The target was the Asp23/Gls24 family envelope stress response protein from Erysipelotrichaceae, or possibly one domain of it.

Target sequence: MAQDYVVLNEKNENGLIAINKTVFKSIAEISIDDIENAIRVPQARFTKPLTVKVDDNQLHITADIKVKYGANVAATCELVQNKIYENIVFMTGFKPADVTVNVIDFEI

Starting nanobody (VHH), numbered sequentially along its chain: QVQLQESGGGLVQAGGSLRLSCAASGSISSGALDGWYRQAPGKQREFVAISLGDRTLYAGSVKGRFTISRDNAKNTVYLQMNSLEPEDTAVYYCNVQDGDDDYWGQGTQVTVSA

Backbone model:
């Protein structure tokens, strides 16, 4: 079931703790910007380079990036993937089910 | 509808300090994500700091020099900027994400002279 948020706890006397998927989008964007050879693709009307989906309380992140020409592509993608995962866990305590990084172009 | 208004920008000499304030005009949930971003002329807007609850993240270029905080009684988010460098010159924007709502201020200019 698709959701606009993840739930961090079982419902109790005090209710639920939930984190909107826009928070994860922001953390992912920040994480990409921290990787020197990765270039974040700007979101536009018909271009959505960062997708955050929550289905059955499972968090799925897909990031389309550009890589600087001449950089090690596999290493750059791994750094981006790890940074997104680590920052989300650090900021929210919630572990993504997966983080997918796609290289869509190179920056000269 | 929440409105954000930044203040505290200005001209400062390198090595100096400034404190930016971001006053919110309405109620913000305890789970909101607070943020500061900046944009220098001709560059993309870049991340400076975010805060979610008691967790904070900083851009590497400002870590150890800048501190984000919130005063709930005043409904205000702060950015304390110490040891300012000319490279910190930019328009600084406050951001608050409260559920599906994404609020931005109009920006405040910070200029750091050599």
């Amino acid at each position: 079931m698709a959701q606009d948020y993840v739930v961090l706890n079982e419902k109790n006397e005090n209710g639920l703790i939930a984190i909107n998927k826009t928070v994860f989008k922001s953390i992912a964007e920040i994480s990409i910007d921290d990787i020197e050879n990765a270039i974040r693709v700007p979101q536009a009307r018909f271009t959505k380079p960062l997708t955050v989906k929550v289905d059955d309380n499972q968090l799925h992140i897909t990031a389309d990036i550009k890589v600087k020409y001449g950089a090690n592509v596999a290493a750059t993608c791994e750094l981006v993937q790890n940074k997104i995962y680590e920052n989300i866990v650090f900021m929210t305590g919630f572990k993504p089910a997966d983080v997918t990084v796609n290289v869509i172009d190179f920056e000269i | 509808q929440v409105q954000l208004q930044e203040s505290g920008g200005g001209l400062v000499q390198a090595g100096g300090s400034l404190r930016l304030s971001c006053a919110a005009s309405g109620s913000i949930s305890s789970g909101a994500l607070d943020g500061w971003y900046r944009q220098a002329p001709g560059k993309q807007r870049e991340f400076v700091a975010i805060s979610l609850g008691d967790r904070t993240l900083y851009a590497g270029s400002v870590k150890g020099r800048f501190t984000i905080s919130r005063d709930n009684a005043k409904n205000t988010v702060y950015l304390q900027m110490n040891s300012l460098e000319p490279e910190d010159t930019a328009v600084y924007y406050c951001n608050v994400q409260d559920g599906d709502d994404d609020y931005w201020g109009q920006g405040t200019q910070v200029t750091v002279s050599a």

All structures and all changes in binding described here were computational predictions, and none was checked by experiment.

The first round introduced G31T in CDR1, and the variant ranked higher than the starting design. Gly31 had made no consistent contact, whereas threonine brushed the target's Ile17 and Ala18. Its methyl and hydroxyl groups may have suited this mix of nonpolar side chains and backbone, although the contact was light. The variant became the template, the best design so far, on which further mutations were made and judged.

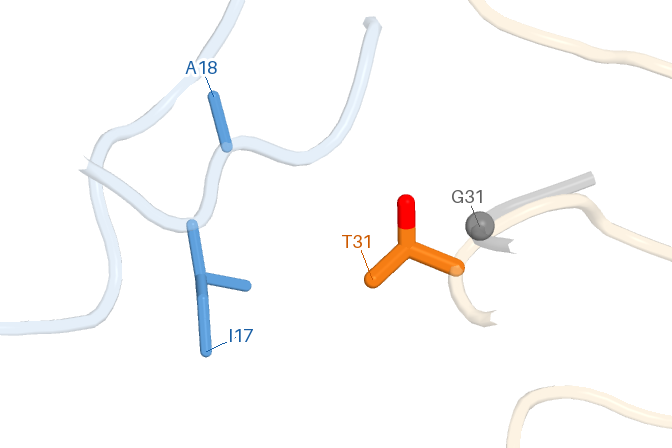
G31T near the target's Ile17 and Ala18, with the old side chain in gray, the new one in orange and target residues in blue. These views use one predicted model apiece and draw its polar contacts as dashes; the text follows the consensus of the predictions, so the two can differ.

With L57D in CDR2, the design ranked far lower. Leu57 had rested against Asn87 and Met91 on a target helix, and with aspartate the complex could not be modelled reliably. A plausible cause was the placement of a short, charged side chain where a hydrocarbon had covered methionine. Leucine was retained.

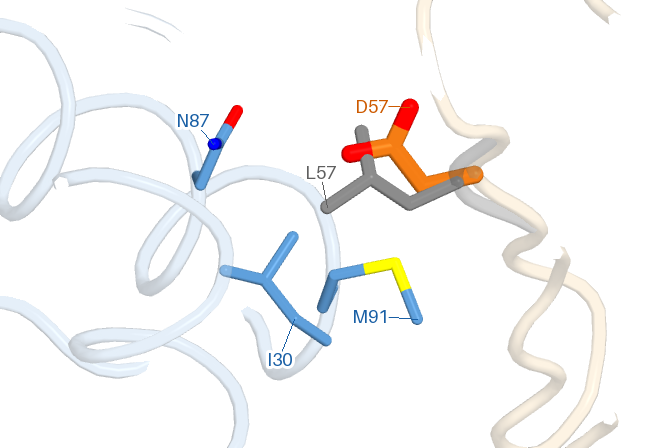
L57D, with the variant superimposed on the earlier design's pose, beside the target's Ile30, Asn87 and Met91.

The next round paired Q97T with D100R in CDR3 and also ranked far below the template. Gln97 had hydrogen-bonded to the target's Thr22 and Ser26, but the shorter threonine held no lasting contact. Asp100 had bonded to the target's Asn20, whereas arginine lay against Tyr5. The loop thus lost polar contacts at both positions, and the cost could not be assigned to either. Both mutations were discarded.

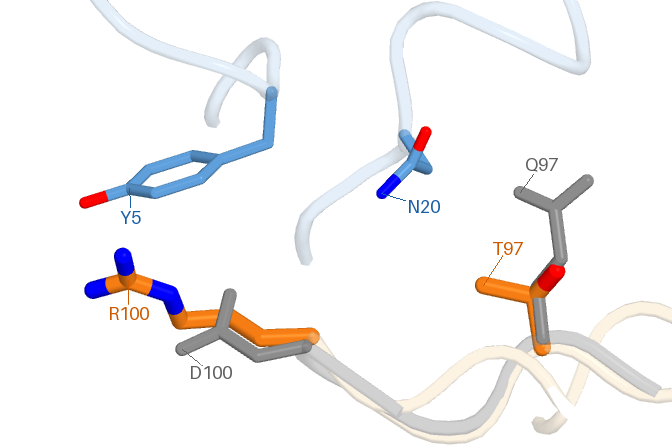
Q97T and D100R near the target's Tyr5 and Asn20, with the old binder superimposed on the new pose.

T56V in CDR2, together with D100Q, ranked far lower and was rejected. Valine, like threonine before it, only grazed the target's Phe90 and Met91. Gln100 gave up the bond to Asn20, bonding instead to the target's Tyr5 and lying against Tyr5 and Leu16.

The binder also shifted. Its Thr31 and Leu57 gained packing on Ile17 and Ile27, respectively, and its Gln44 bonded to the backbone of the target's Gln43. However, binder Ile50 left Ile30, and binder Leu52 left Met91 and Thr92. The new contacts apparently did not compensate for the disrupted hydrophobic packing.

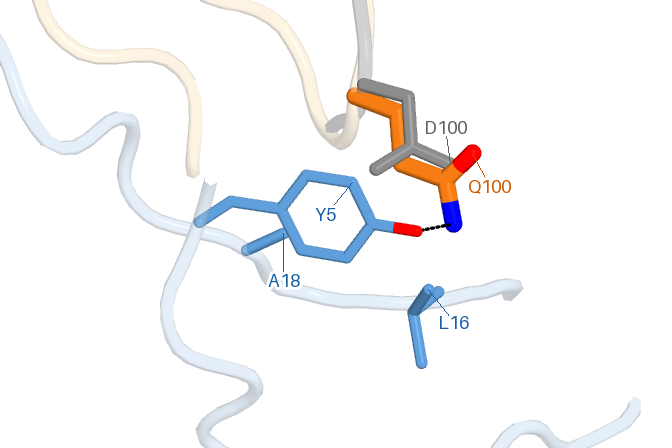
D100Q near the target's Tyr5, Leu16 and Ala18, with the old binder superimposed on the new pose.

L57V ranked lower than the template, though by less than L57D had. Where leucine had met the target's Asn87 and Met91, valine met Ile30, Phe90 and Met91. Taken together, the two substitutions suggested that this position needed a nonpolar side chain and benefited from the length of leucine, which could reach Asn87. The template was unchanged.

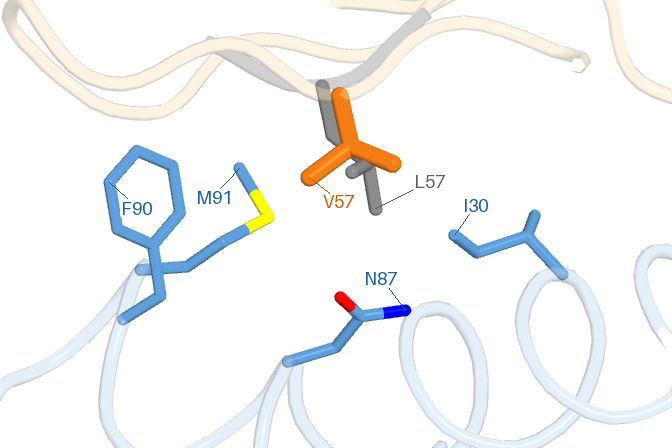
L57V among the target's Ile30, Asn87, Phe90 and Met91.

A higher ranking followed T56S. Threonine and serine both sat at the fringe of the target's Phe90 and Met91, so the contacts offered no explanation. Removing the branching methyl group might have let CDR2 settle more easily, but this remained conjecture. Ser56 was carried forward in the new template.

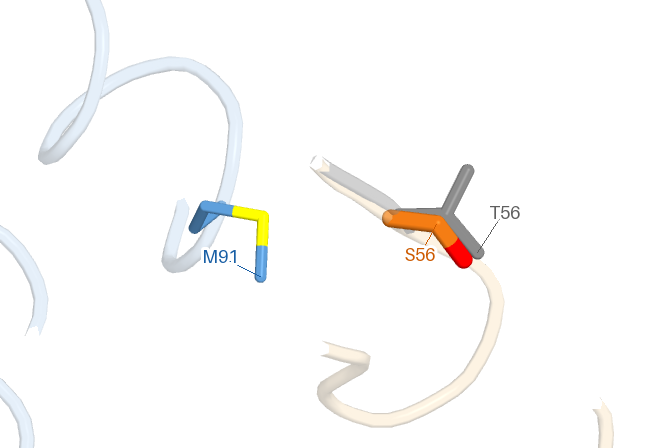
T56S beside the target's Met91.

The CDR2 pair L52I and S56Y ranked far lower. Leu52 had packed against the target's Met91 and Thr92, and isoleucine kept only Met91. Tyr56, despite its large ring, touched Phe90 and Met91 no more than serine had.

The pose moved, bringing binder Leu33 onto Ile19 and allowing hydrogen bonds from binder Tyr37 to Ser26 and from binder Gln44 to the target's Gln43 backbone. Meanwhile, binder Ile50 lost Ile30, and binder Leu57 lost Asn87 and Phe90. Either altered branching at 52 or added bulk at 56 could have unseated CDR2, and neither was kept.

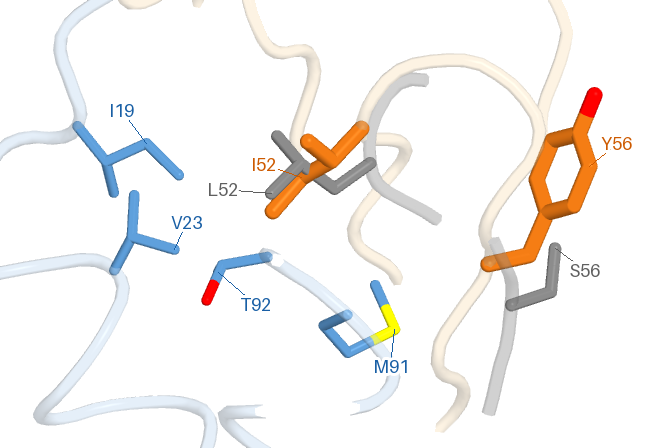
L52I and S56Y, shown with the target's Ile19, Val23, Met91 and Thr92.

Combining S51P in CDR2 with D100E gave a design that ranked far below the template. Ser51 had been only marginally in contact with the target's Met91, and Asp100 had bonded to Asn20. The variant yielded no dependable pose. Proline could have distorted the backbone between the binder's Ile50 and Leu52, or the longer glutamate could have fitted poorly beside Asn20. The pair was dropped.

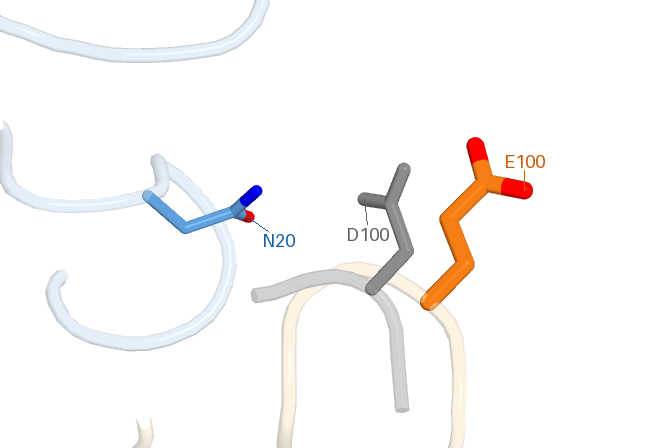
D100E near the target's Asn20, with the variant superimposed on the earlier design's pose.

When G53L in CDR2 was combined with Q97V, the design ranked higher. Gly53 had had no stable partner, while leucine lightly touched the target's Ile17. At 97, a hydrogen bond to the target's Ser26 gave way to valine packing against Thr22, whose methyl group offers a small nonpolar surface. The backbone of binder Gly99 also bonded to Thr22.

Some CDR2 packing was lost, namely Leu52 on the target's Thr92, Arg55 on Phe90 and Leu57 on Met91. A closer fit around Thr22 may have outweighed this, but neither mutation was tested alone. Both entered the template.

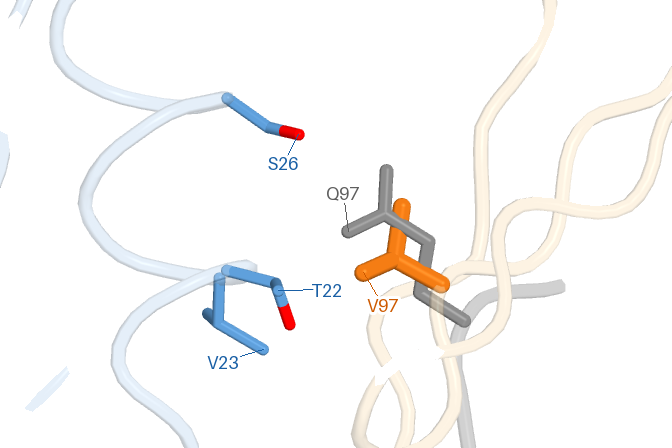
Q97V beside the target's Thr22, Val23 and Ser26.

D100T ranked about level with the template. By this stage Asp100 only skimmed the target's Asn20 and Thr22, and threonine did the same. The negative charge therefore seemed dispensable in this template, at least when the replacement was small and polar. With nothing gained, aspartate stayed.

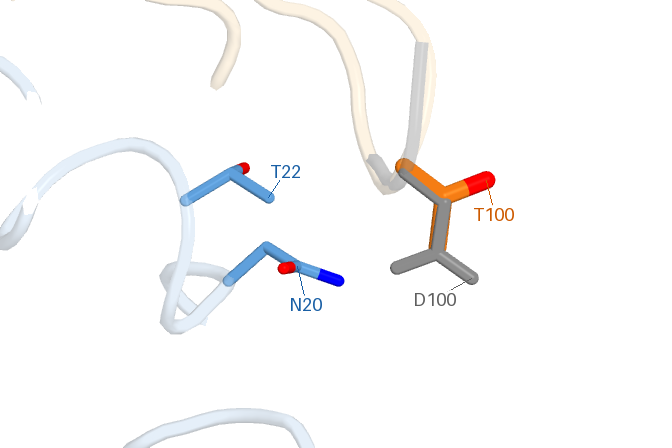
D100T near the target's Asn20 and Thr22.

After L52S, the design ranked far lower. Leu52 had bridged the target's Ile19, on a strand, and Met91, on a helix, whereas serine scarcely reached Met91. Binder Arg55 and Leu57 picked up packing on Phe90 and Met91, respectively, without rescuing the design. A small hydroxyl side chain probably left this hydrophobic patch unfilled, and leucine was preserved.

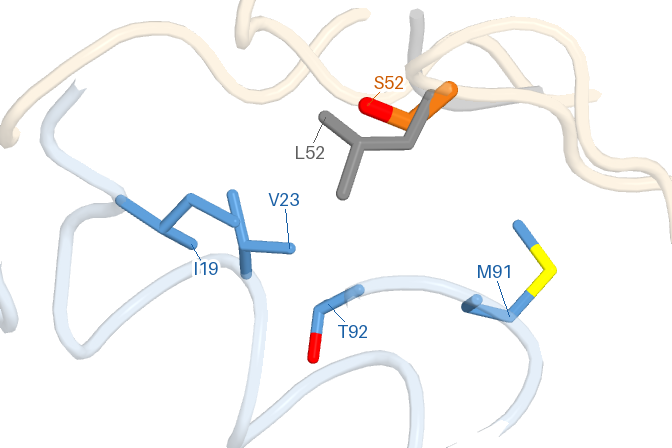
L52S among the target's Ile19, Val23, Met91 and Thr92.

S51R with G99D ranked much the same as the template and was not adopted. Arginine, like serine, made only glancing contact with the target's Met91. Asp99 preserved the hydrogen bond to Thr22 that glycine had formed through its backbone. The new charges were probably tolerated because the interface relied on neither side chain.

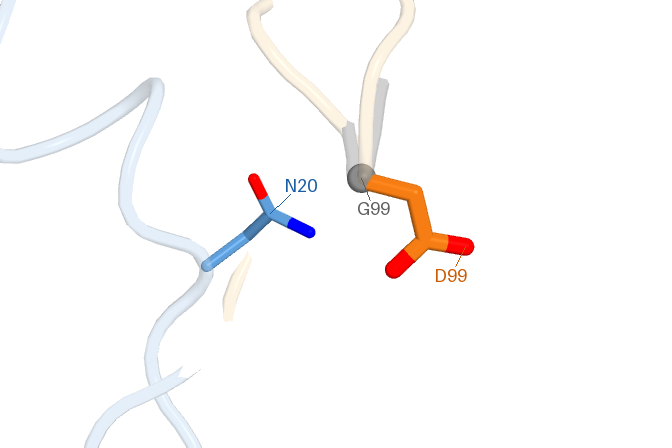
G99D near the target's Asn20.

The ranking was likewise essentially unchanged by D54G in CDR2. Neither aspartate nor glycine engaged the target persistently, and although binder Leu57 lost its packing on Phe90, there was no evident penalty. Position 54 appeared to lie outside the interface, and the template kept Asp54.

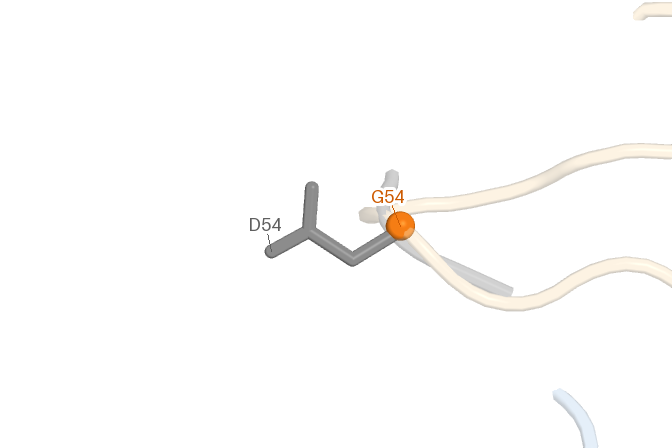
D54G, with no target residue close enough to be drawn.

L33N in CDR1, paired with D100K, ranked far lower. Asn33 still lay against the target's Val23, but presented a polar amide where leucine had offered hydrocarbon. Lys100 brushed only Asn20, whereas aspartate had also brushed Thr22.

In the shifted pose, binder Thr31 left Ile19, Val97 left Thr22, and Arg55 lost its hydrogen bond to the target's Phe90 backbone. In exchange, binder Arg55 packed on Phe90, Leu57 packed on Met91, and the Gly99 backbone bonded to Asn20. The poorer chemical match with Val23 was a possible cause, though lysine could not be excluded. Neither mutation was taken forward.

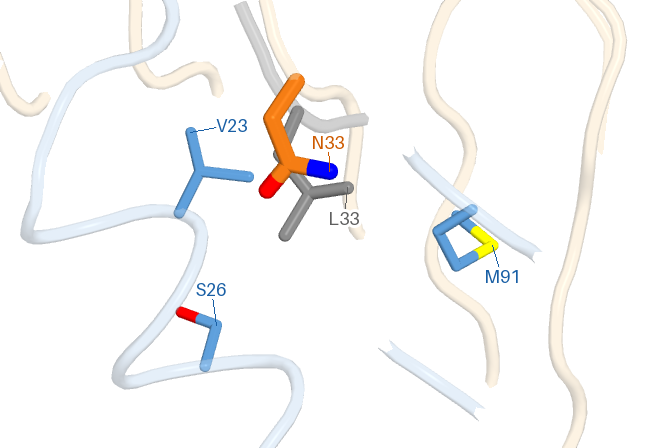
L33N with the target's Val23, Ser26 and Met91.

L53I ranked neither appreciably higher nor lower. Leucine had grazed the target's Ile17, and isoleucine grazed Ile17 and Ile19, while binder Leu52 gained contact with Val23. Such a peripheral position seemed indifferent to the branching of its hydrophobic side chain, and Leu53 remained.

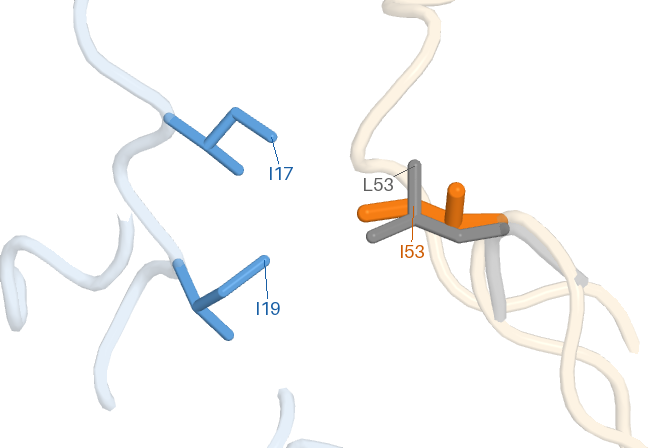
L53I beside the target's Ile17 and Ile19.

The single mutation L33V ranked far below the template and was discarded. Valine still packed against the target's Val23, but binder Arg55 again lost its bond to the Phe90 backbone, while Arg55 packing on Phe90 and Leu57 packing on Met91 appeared. These changes had also accompanied Asn33. Since valine is nonpolar, hydrophobicity alone was evidently insufficient, and the size and shape of leucine may have helped to position neighbouring CDR2.

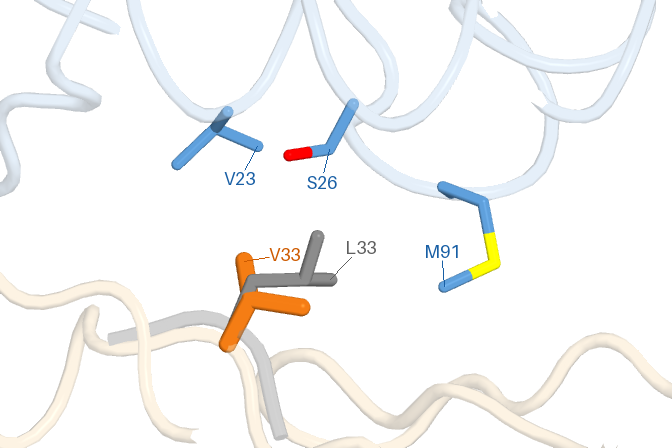
L33V with the target's Val23, Ser26 and Met91.

With S51K, the design ranked on a par with the template, which stayed in place. Lysine, like serine, made little contact with the target's Met91, and binder Leu52 gained packing on Val23. Together with the arginine variant, this suggested room for long, charged side chains at 51, probably directed away from the target.

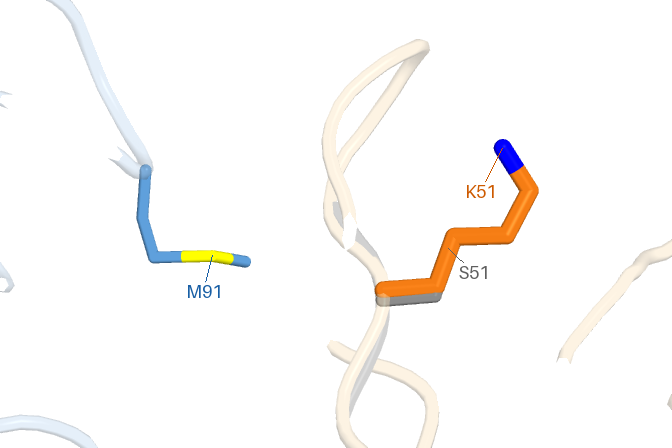
S51K near the target's Met91.

I50H in CDR2 ranked far lower. Ile50 had packed against both Ile30 and Met91, spanning two target helices, but histidine retained only Ile30. Binder Leu57 gained contact with Met91 without making up the loss. The flat, polar imidazole presumably fitted this nonpolar surface less well than isoleucine, which was kept.

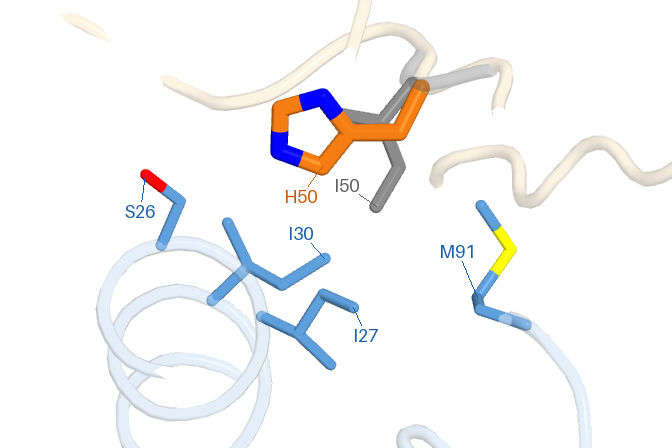
I50H among the target's Ser26, Ile27, Ile30 and Met91.

For G99H, the ranking stayed about where it was, and the mutation was not retained. Histidine maintained the backbone hydrogen bond to the target's Thr22, just as glycine and aspartate had. This was consistent with a position that contributed through its main chain and could accommodate quite different side chains.

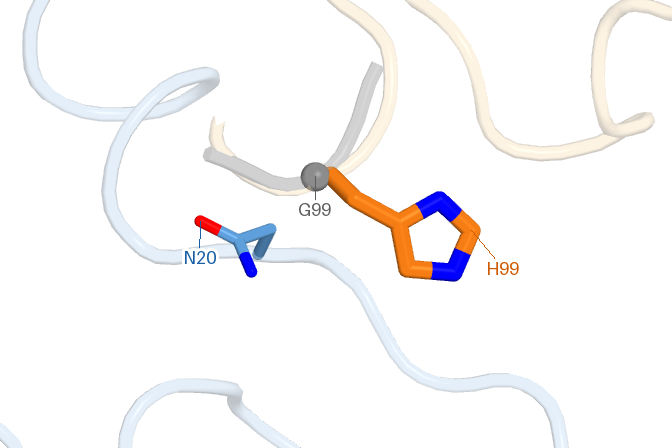
G99H near the target's Asn20.

The best design overall was the template carrying G31T, G53L, T56S and Q97V. It ranked far higher than the starting nanobody, and its interface was predicted with confidence.

Final sequence: QVQLQESGGGLVQAGGSLRLSCAASGSISSTALDGWYRQAPGKQREFVAISLLDRSLYAGSVKGRFTISRDNAKNTVYLQMNSLEPEDTAVYYCNVVDGDDDYWGQGTQVTVSA

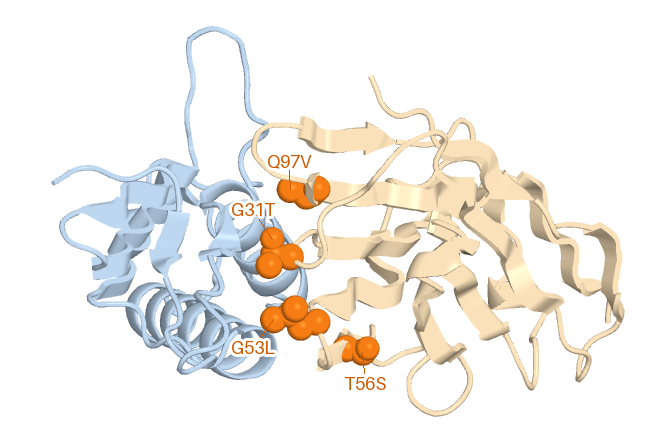
The whole final complex, with the target in pale blue, the binder in pale orange and side chains that differ from the start as orange spheres.

The predictions favored a binder that covered the target's Ile19, Val23, Ile30 and Met91 with well-fitted hydrophobic side chains. Leu33 met Val23, Ile50 spanned Ile30 and Met91, and Leu52 bridged Ile19 and Met91. Binder Leu57 extended this surface to Asn87 and Phe90, and the framework residue Phe47, which was never varied, also covered Ile30. Polar or charged replacements at 33, 50, 52 and 57 were disfavored, as was shortening leucine to valine at 33 or 57.

Around this core, the favored design used small side chains and hydrogen bonds involving backbone. Binder Thr31 bonded to the Ala18 backbone and packed on Ile19, while the unvaried Arg55 bonded to the Phe90 backbone and packed on Met91. The target's Thr22 was held by the side chain of binder Val97 and the backbone of Gly99, although the benefit of Val97 was seen only together with Leu53. Serine was preferred to threonine at 56.

Binder positions 51, 53, 54 and 99 tolerated some variation, and 100 accepted threonine. Proline at 51, valine or tyrosine at 56, isoleucine at 52, threonine at 97 and longer side chains at 100 occurred only in pairs that ranked far lower, so they warranted caution without being individually implicated. Above all, the predictions favored preserving the fit of CDR2 against the target's Ile30 and Met91, since contacts gained in shifted poses never made up for disturbing the established interface.